User: An isoleucine juts from a helix, with other isoleucines around it, at this site on a bacterial DUF4358 domain-containing protein.

The target is: MVLPDEFISNYYGVDVSTLDEYVFSMSETAVSAETIAILKSKDSGSTDALAASLQTVIDQKRSEMENYLPDQFQIVDKSSVHVEGNYVYLVISEHADSISQIILDGIR

The starting nanobody is: QVQLQESGGGLVQAGGSLRLSCAASGNLSDIAIVGWYRQAPGKEREFVAAIFSLGLSGYADSVKGRFTISRDNAKNTVYLQMNSLKPEDTAVYYCASLESDYWGQGTQVTVSS

The predicted pose of the binder on its target:
Amino acid sequence: MVLPDEFISNYYGVDVSTLDEYVFSMSETAVSAETIAILKSKDSGSTDALAASLQTVIDQKRSEMENYLPDQFQIVDKSSVHVEGNYVYLVISEHADSISQIILDGIR
Amino acid sequence: QVQLQESGGGLVQAGGSLRLSCAASGNLSDIAIVGWYRQAPGKEREFVAAIFSLGLSGYADSVKGRFTISRDNAKNTVYLQMNSLKPEDTAVYYCASLESDYWGQGTQVTVSS
Repeated sequence: MVLPDEFISNYYGVDVSTLDEYVFSMSETAVSAETIAILKSKDSGSTDALAASLQTVIDQKRSEMENYLPDQFQIVDKSSVHVEGNYVYLVISEHADSISQIILDGIR
Repeated sequence: QVQLQESGGGLVQAGGSLRLSCAASGNLSDIAIVGWYRQAPGKEREFVAAIFSLGLSGYADSVKGRFTISRDNAKNTVYLQMNSLKPEDTAVYYCASLESDYWGQGTQVTVSS
């Protein structure tokens, strides 16, 4: 489910006014950690802050899944935030390698 | 909940073309990534192509240059244009929302030599 702008700003601190393009999607179910976030910053000065905001998503999902949902915890634990040029992105998915490669190929 | 339905499969001669459609029941802009996968008899399902709501797209090596994925938000549909078809492209093709792991019923593509 693609998240609305006010949710992204209020819960994750991502200032959407600094972005050229973005999508932020999460599972609707509490038992799935699946997340796709792709943020294209207008300039490179914002990418560190965006990466920190996406890192809080990982940290929150790790805390929620630890000891309760071991399969989901494992996919969260393997996840990391990526910065490529003005793009900052995060993929938490059992298909993360494939999805991340598609993103990287589209950026380059 | 957005549902996806495939169509456009059929029988075609090698070298021919088909266009598959993946129609969304709801607003396609609520889906971050739509992918096409295929499964031939006795084989595992394999990735074919995907497109993001941002317009970024990617392809499996076996189809690069022959297949084009596109997105029409006005029609709530993702398309897979398949050109220069080969017998090894014969499979059931599935579209899916990868962030929710939701799969359609599939559409059969058969490429005769």

How do they meet?

Advisor: All structures and outcomes here are computed, not measured, so real binding may differ. Numbering runs sequentially along each chain. The binder's framework F47 rests on that isoleucine, target I102. In CDR2, F52 covers target I38, I99, I102 and I103, while L54 meets the strands and L56 the helix. CDR1's I33 touches target I36, and CDR3's L98 touches target I99.

User: Explain what G58V with L98K does to binding.

Advisor: The pair greatly impairs predicted binding. Binder G58, in CDR2, grazes target I102, and L98 lies against I99, but the variant has no reliable placement. Charge beside an isoleucine or crowding at the helix could be responsible.

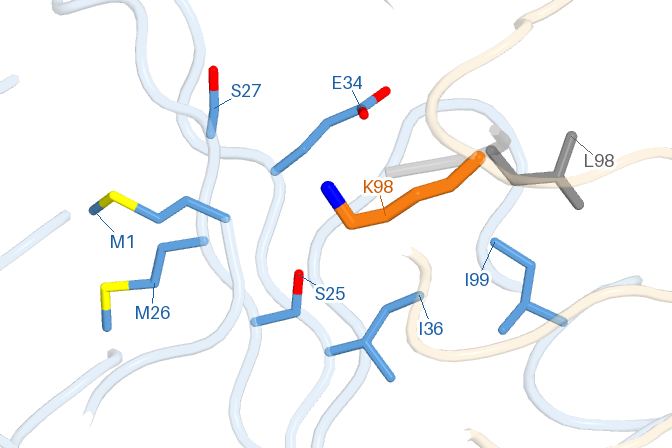
Binder L98K near target I36 and I99, with the old side chain gray, the new one orange and target residues blue. Each close-up shows one of several predicted models, with close polar atoms joined by dashes; a bond that most other predictions lack is treated as absent in the text.

User: Is F52H with L98F harmful or helpful to the complex?

Advisor: Very harmful, by prediction. Both original residues touch target I99, and where their replacements sit is uncertain. Polar histidine may suit the isoleucine cluster poorly, though the substitutions are not separated here.

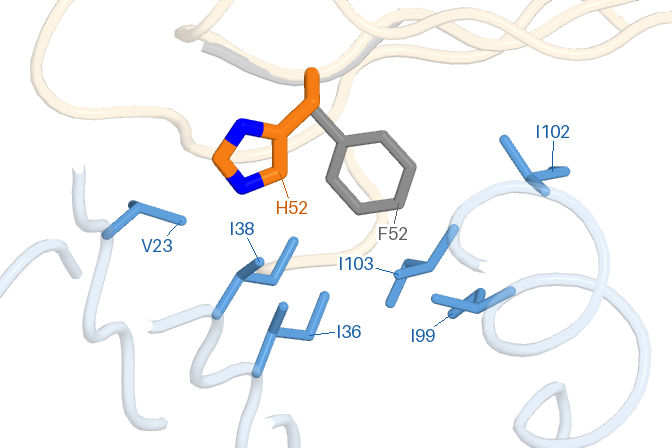
F52H, overlaid on the earlier pose, near target I38, I99, I102 and I103.

User: Predict which way S29V with A50V shifts affinity.

Advisor: Downward; predicted affinity drops steeply. CDR1's S29 only brushes target V2, as CDR2's A50 does I102. No dependable arrangement emerges, and those faint contacts do not explain the loss.

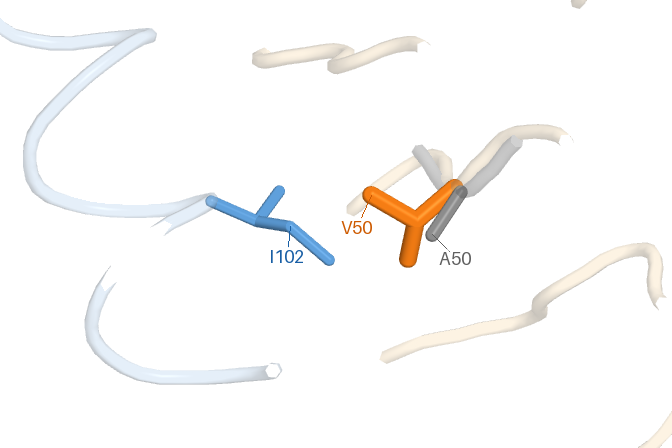
A50V beside target I102.

User: If we introduce G58L, should the binder improve?

Advisor: No, expect a decline. Glycine sits close to target I102, and with leucine the binding geometry becomes uncertain. There may be too little room against the helix for a bulky side chain.

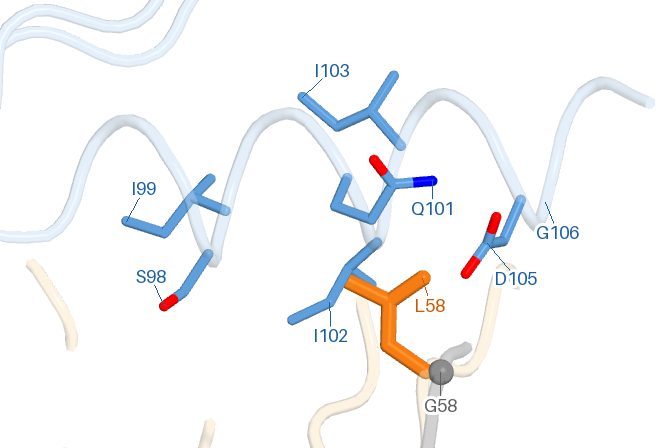
G58L, overlaid on the earlier pose, near target I102, D105 and G106.

User: Does D30N disrupt association with the target?

Advisor: No, modelled association is about the same. This CDR1 position trades a backbone hydrogen bond with target V2 for a glancing touch, suggesting that the bond matters little. The starting design remains the current lead.

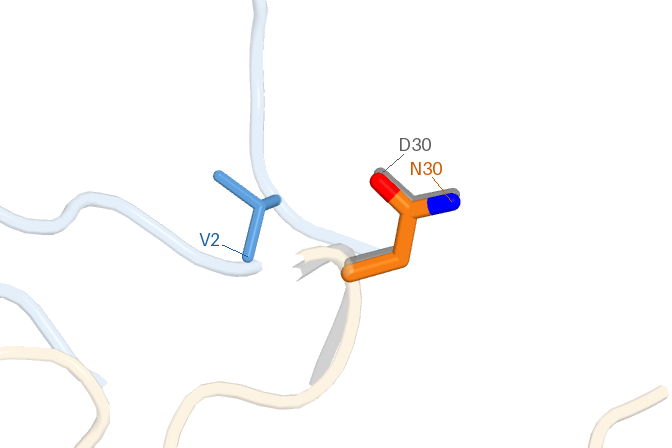
D30N beside target V2.

User: What does A32L with L56M do to binding?

Advisor: It severely impairs computed binding. CDR1's A32 skims target V2, V23 and S25, while L56 rests on G106. The variant cannot be placed reliably; leucine may overfill the alanine's space, but methionine could contribute too.

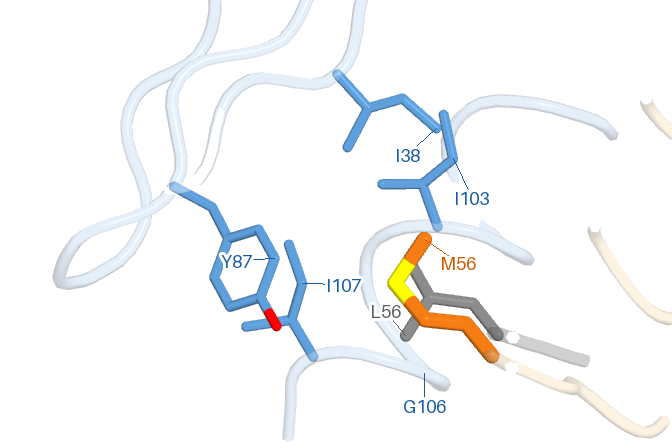
L56M near target Y87, G106 and I107.

User: Is L54Y harmful or helpful?

Advisor: Harmful, according to the prediction. Leucine nestles against target E21, Y22, V23 and I38, whereas the tyrosine variant finds no convincing fit. A longer, rigid ring may be the wrong shape for these strands.

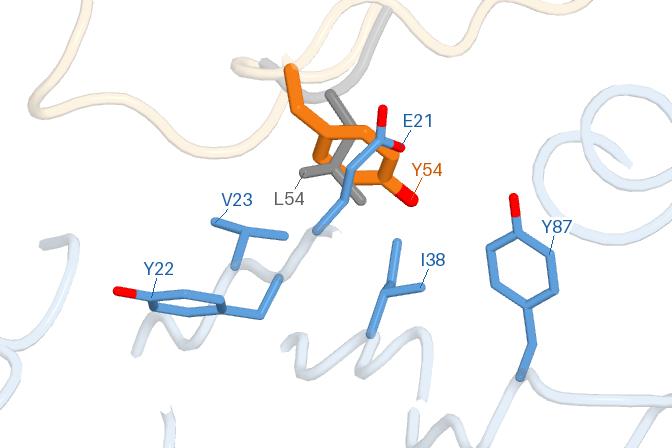
L54Y near target E21, Y22, V23 and I38.

User: In which direction does G58S move affinity?

Advisor: Upward; predicted affinity rises. Where glycine hardly reaches target I102, serine hydrogen-bonds to its backbone and presses against I102 and D105. A small hydroxyl-bearing side chain apparently fits where leucine does not. Binder A32 also settles onto target V23 and I36, and binder I33 onto I103, while D30 loses its backbone bond to V2. This variant becomes the current lead.

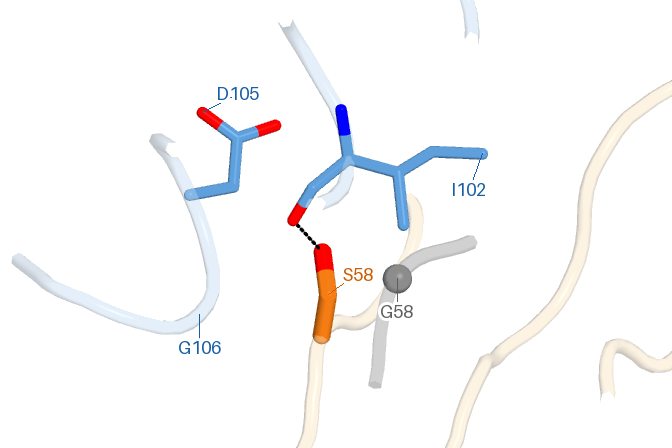
G58S beside target I102, D105 and G106.

User: Should we expect L98F alone to improve it?

Advisor: No, a decline is expected. Leucine and phenylalanine both contact target I99 and I102, so the contacts leave the difference unexplained.

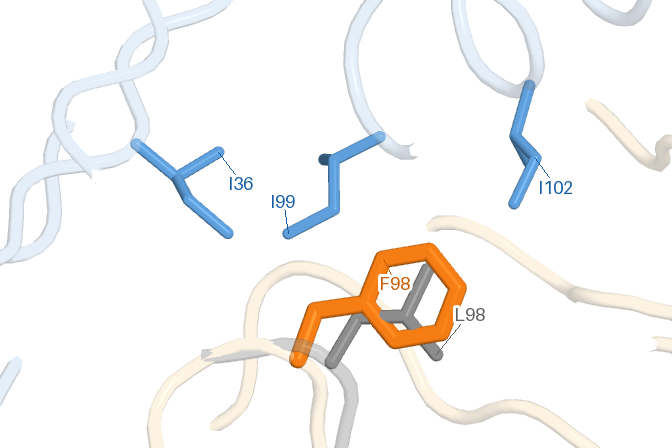
L98F near target I36, I99 and I102.

User: Does E99N disrupt association?

Advisor: No, predicted association is essentially unaffected. This CDR3 position loses its hydrogen bond to target S25 but stays against I36, so the bond seems dispensable. The current lead keeps glutamate.

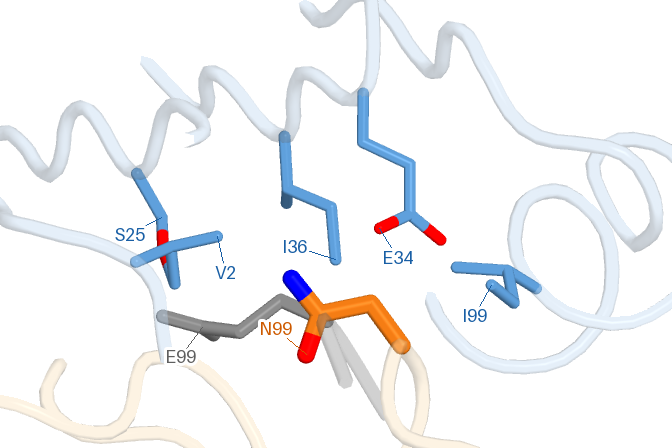
E99N near target S25, E34 and I36.

User: Explain the effect of S29T.

Advisor: It leaves modelled binding about unchanged and is not kept. Either side chain merely grazes target V2, so the added methyl group probably has little to engage.

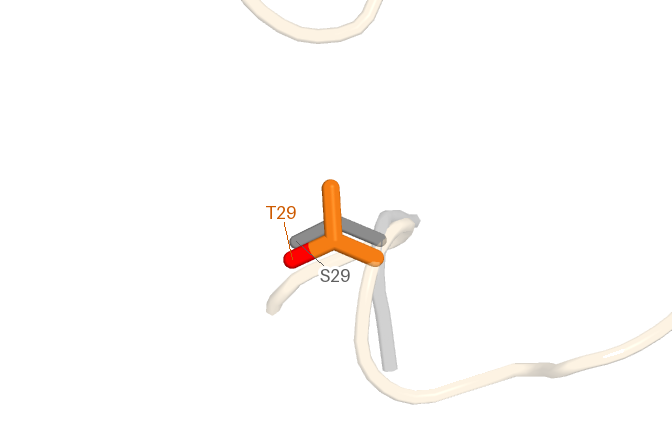
S29T, with no target residue close enough to draw.

User: Does A32F help or harm the complex?

Advisor: It is predicted to do great harm. Alanine now fits against target V23 and I36, and phenylalanine leaves the binder without a clear position. Together with the earlier variant containing A32L, this suggests a tight space.

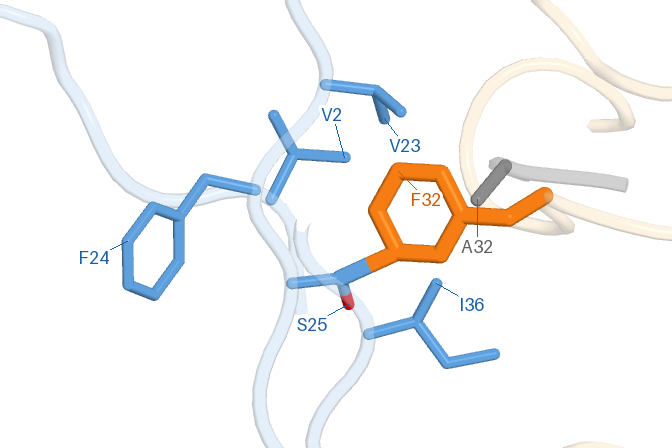
A32F near target V23, S25 and I36.

User: Predict how L56V shifts affinity.

Advisor: Downward; computed affinity drops. In the current lead, leucine spans target Y87, G106 and I107. Valine keeps the helix contacts but loses Y87, probably because it is too short to bridge to the strand.

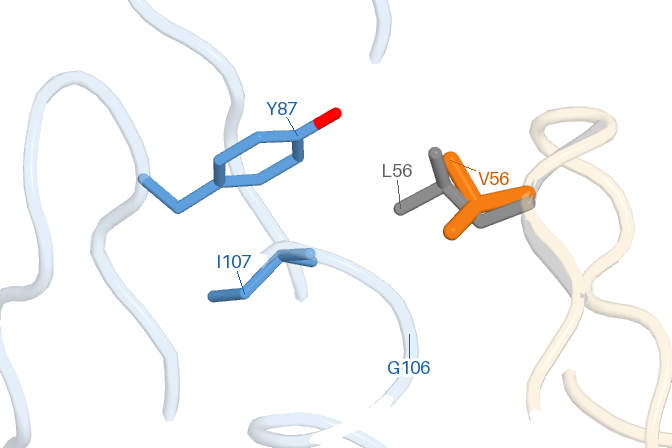
L56V beside target Y87, G106 and I107.

User: If we introduce L56P with L98W, should the binder improve?

Advisor: No, expect a large decline. Binder L56 contacts target Y87, G106 and I107, and L98 contacts I99 and I102, but the new complex is too uncertain to describe. Proline may distort CDR2, though this pair alone cannot assign blame.

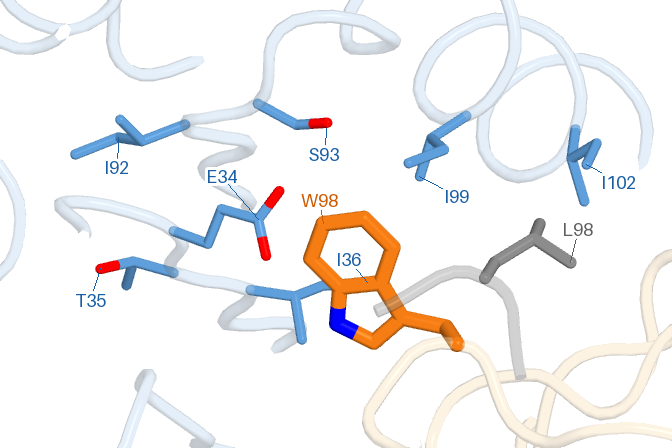
L98W near target E34, T35, I36 and I99.

User: Does S57T with L98W disrupt association?

Advisor: No, predicted association is promoted. In CDR2, serine brushes target D105 and G106, and threonine only G106. Position 98 shifts from target I99 and I102 to E34, T35 and I36, where tryptophan's broad ring may cover more surface. Binder D101 gains a hydrogen bond to target H95 but sits near like-charged E94. Binder E99 loses its S25 and I36 contacts and lies near target E34, also acidic.

Both substitutions enter the current lead, and neither can take sole credit. Since tryptophan is tolerated here, proline looks the likelier problem in the previous variant.

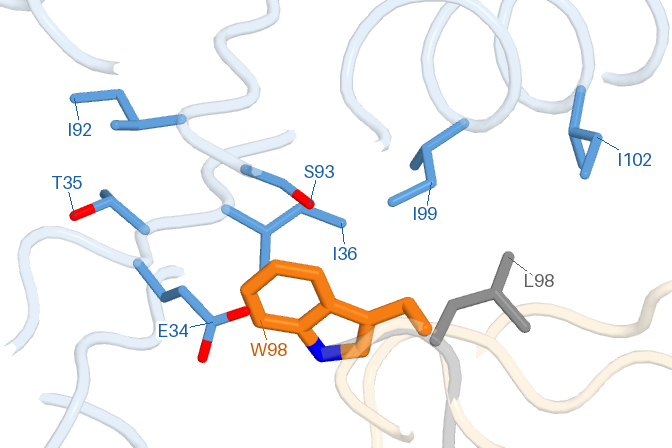
L98W, in the variant with S57T, near target E34, T35 and I36.

User: What does S53Y do to binding?

Advisor: It sharply impairs predicted binding. This CDR2 serine lightly touches target V23, and with tyrosine no trustworthy arrangement appears. The ring may crowd the loop against the strand.

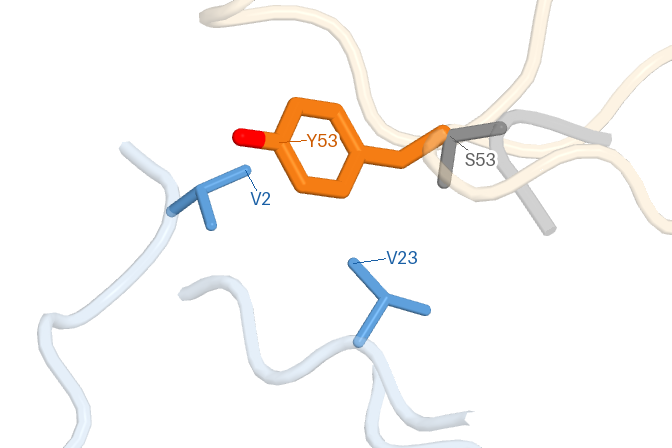
S53Y near target V2 and V23.

User: Is F52M harmful or helpful?

Advisor: Helpful, as modelled, and it joins the current lead. Methionine retains target I102 and I103 but gives up I38. The hydrogen bonds from binder S58 to the I102 backbone and from binder D101 to H95 also go. These losses do not explain the gain, though a flexible nonpolar chain may settle more easily among isoleucines.

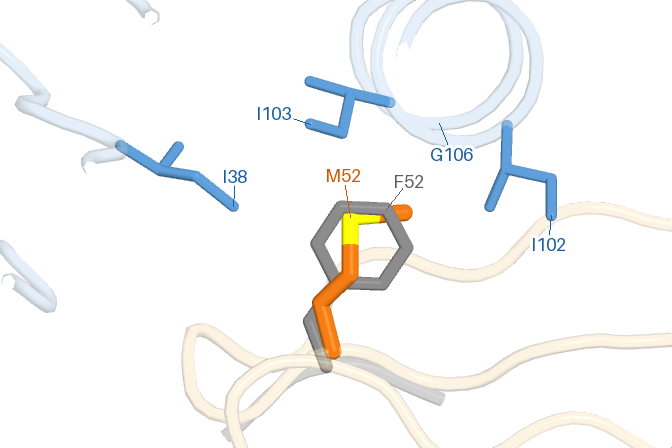
F52M near target I38, I102 and I103.

User: Which way does S53G with L54G shift affinity?

Advisor: Downward; predicted affinity falls greatly. Position 53 still skims target V23, but position 54 loses V23 and I38 and only grazes E21 and Y22. Binder M52 swaps target I102 for I38, S58 regains its bond to the I102 backbone, and D30 comes away from V2. Losing leucine's packing is a plausible cause, although adjacent glycines may also loosen the loop.

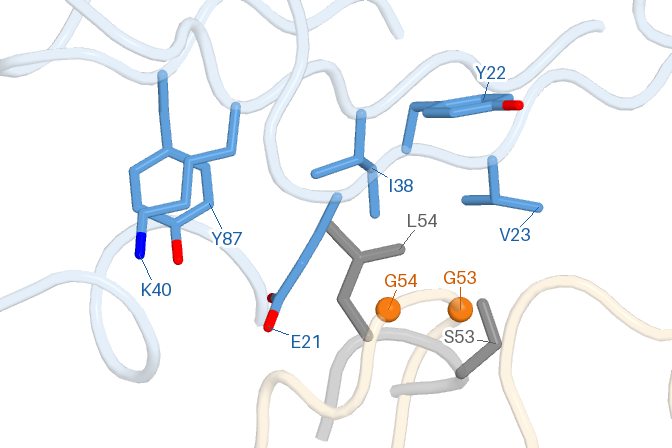
S53G and L54G near target E21, Y22, V23 and I38.

User: Which design is best overall?

Advisor: The one carrying F52M, S57T, G58S and L98W, which is predicted to bind far better than the start and has a confidently modelled interface.

Its sequence is: QVQLQESGGGLVQAGGSLRLSCAASGNLSDIAIVGWYRQAPGKEREFVAAIMSLGLTSYADSVKGRFTISRDNAKNTVYLQMNSLKPEDTAVYYCASWESDYWGQGTQVTVSS

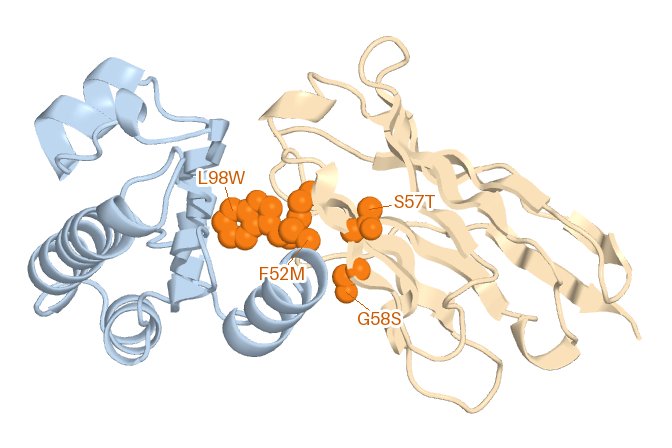
The final complex, with the target pale blue, the binder pale orange and side chains that differ from the start as orange spheres.

User: What does this target want from a binder?

Advisor: The predictions favor closely fitted nonpolar side chains over its isoleucine-rich helix and strands. CDR2 carries much of the interface: flexible M52 on target I102 and I103, L54 on E21 through V23 and I38, and L56 reaching from G106 and I107 to Y87. Small, polar S58 touches target I102 and, in the final design, hydrogen-bonds to D105.

Around these, the binder's small A32 fits target V23 and I36, I33 bridges I36 and I103, and F47 covers I102. Broad W98, favored in combination with T57, lies across target E34, T35, I36 and I99.

The predictions argue against bulk at binder positions 32, 53 and 58, tyrosine at 54, valine at 56 and phenylalanine at 98. Histidine at 52, glycines at 53 and 54, proline at 56 and lysine at 98 are also suspect, though they appear only in paired substitutions.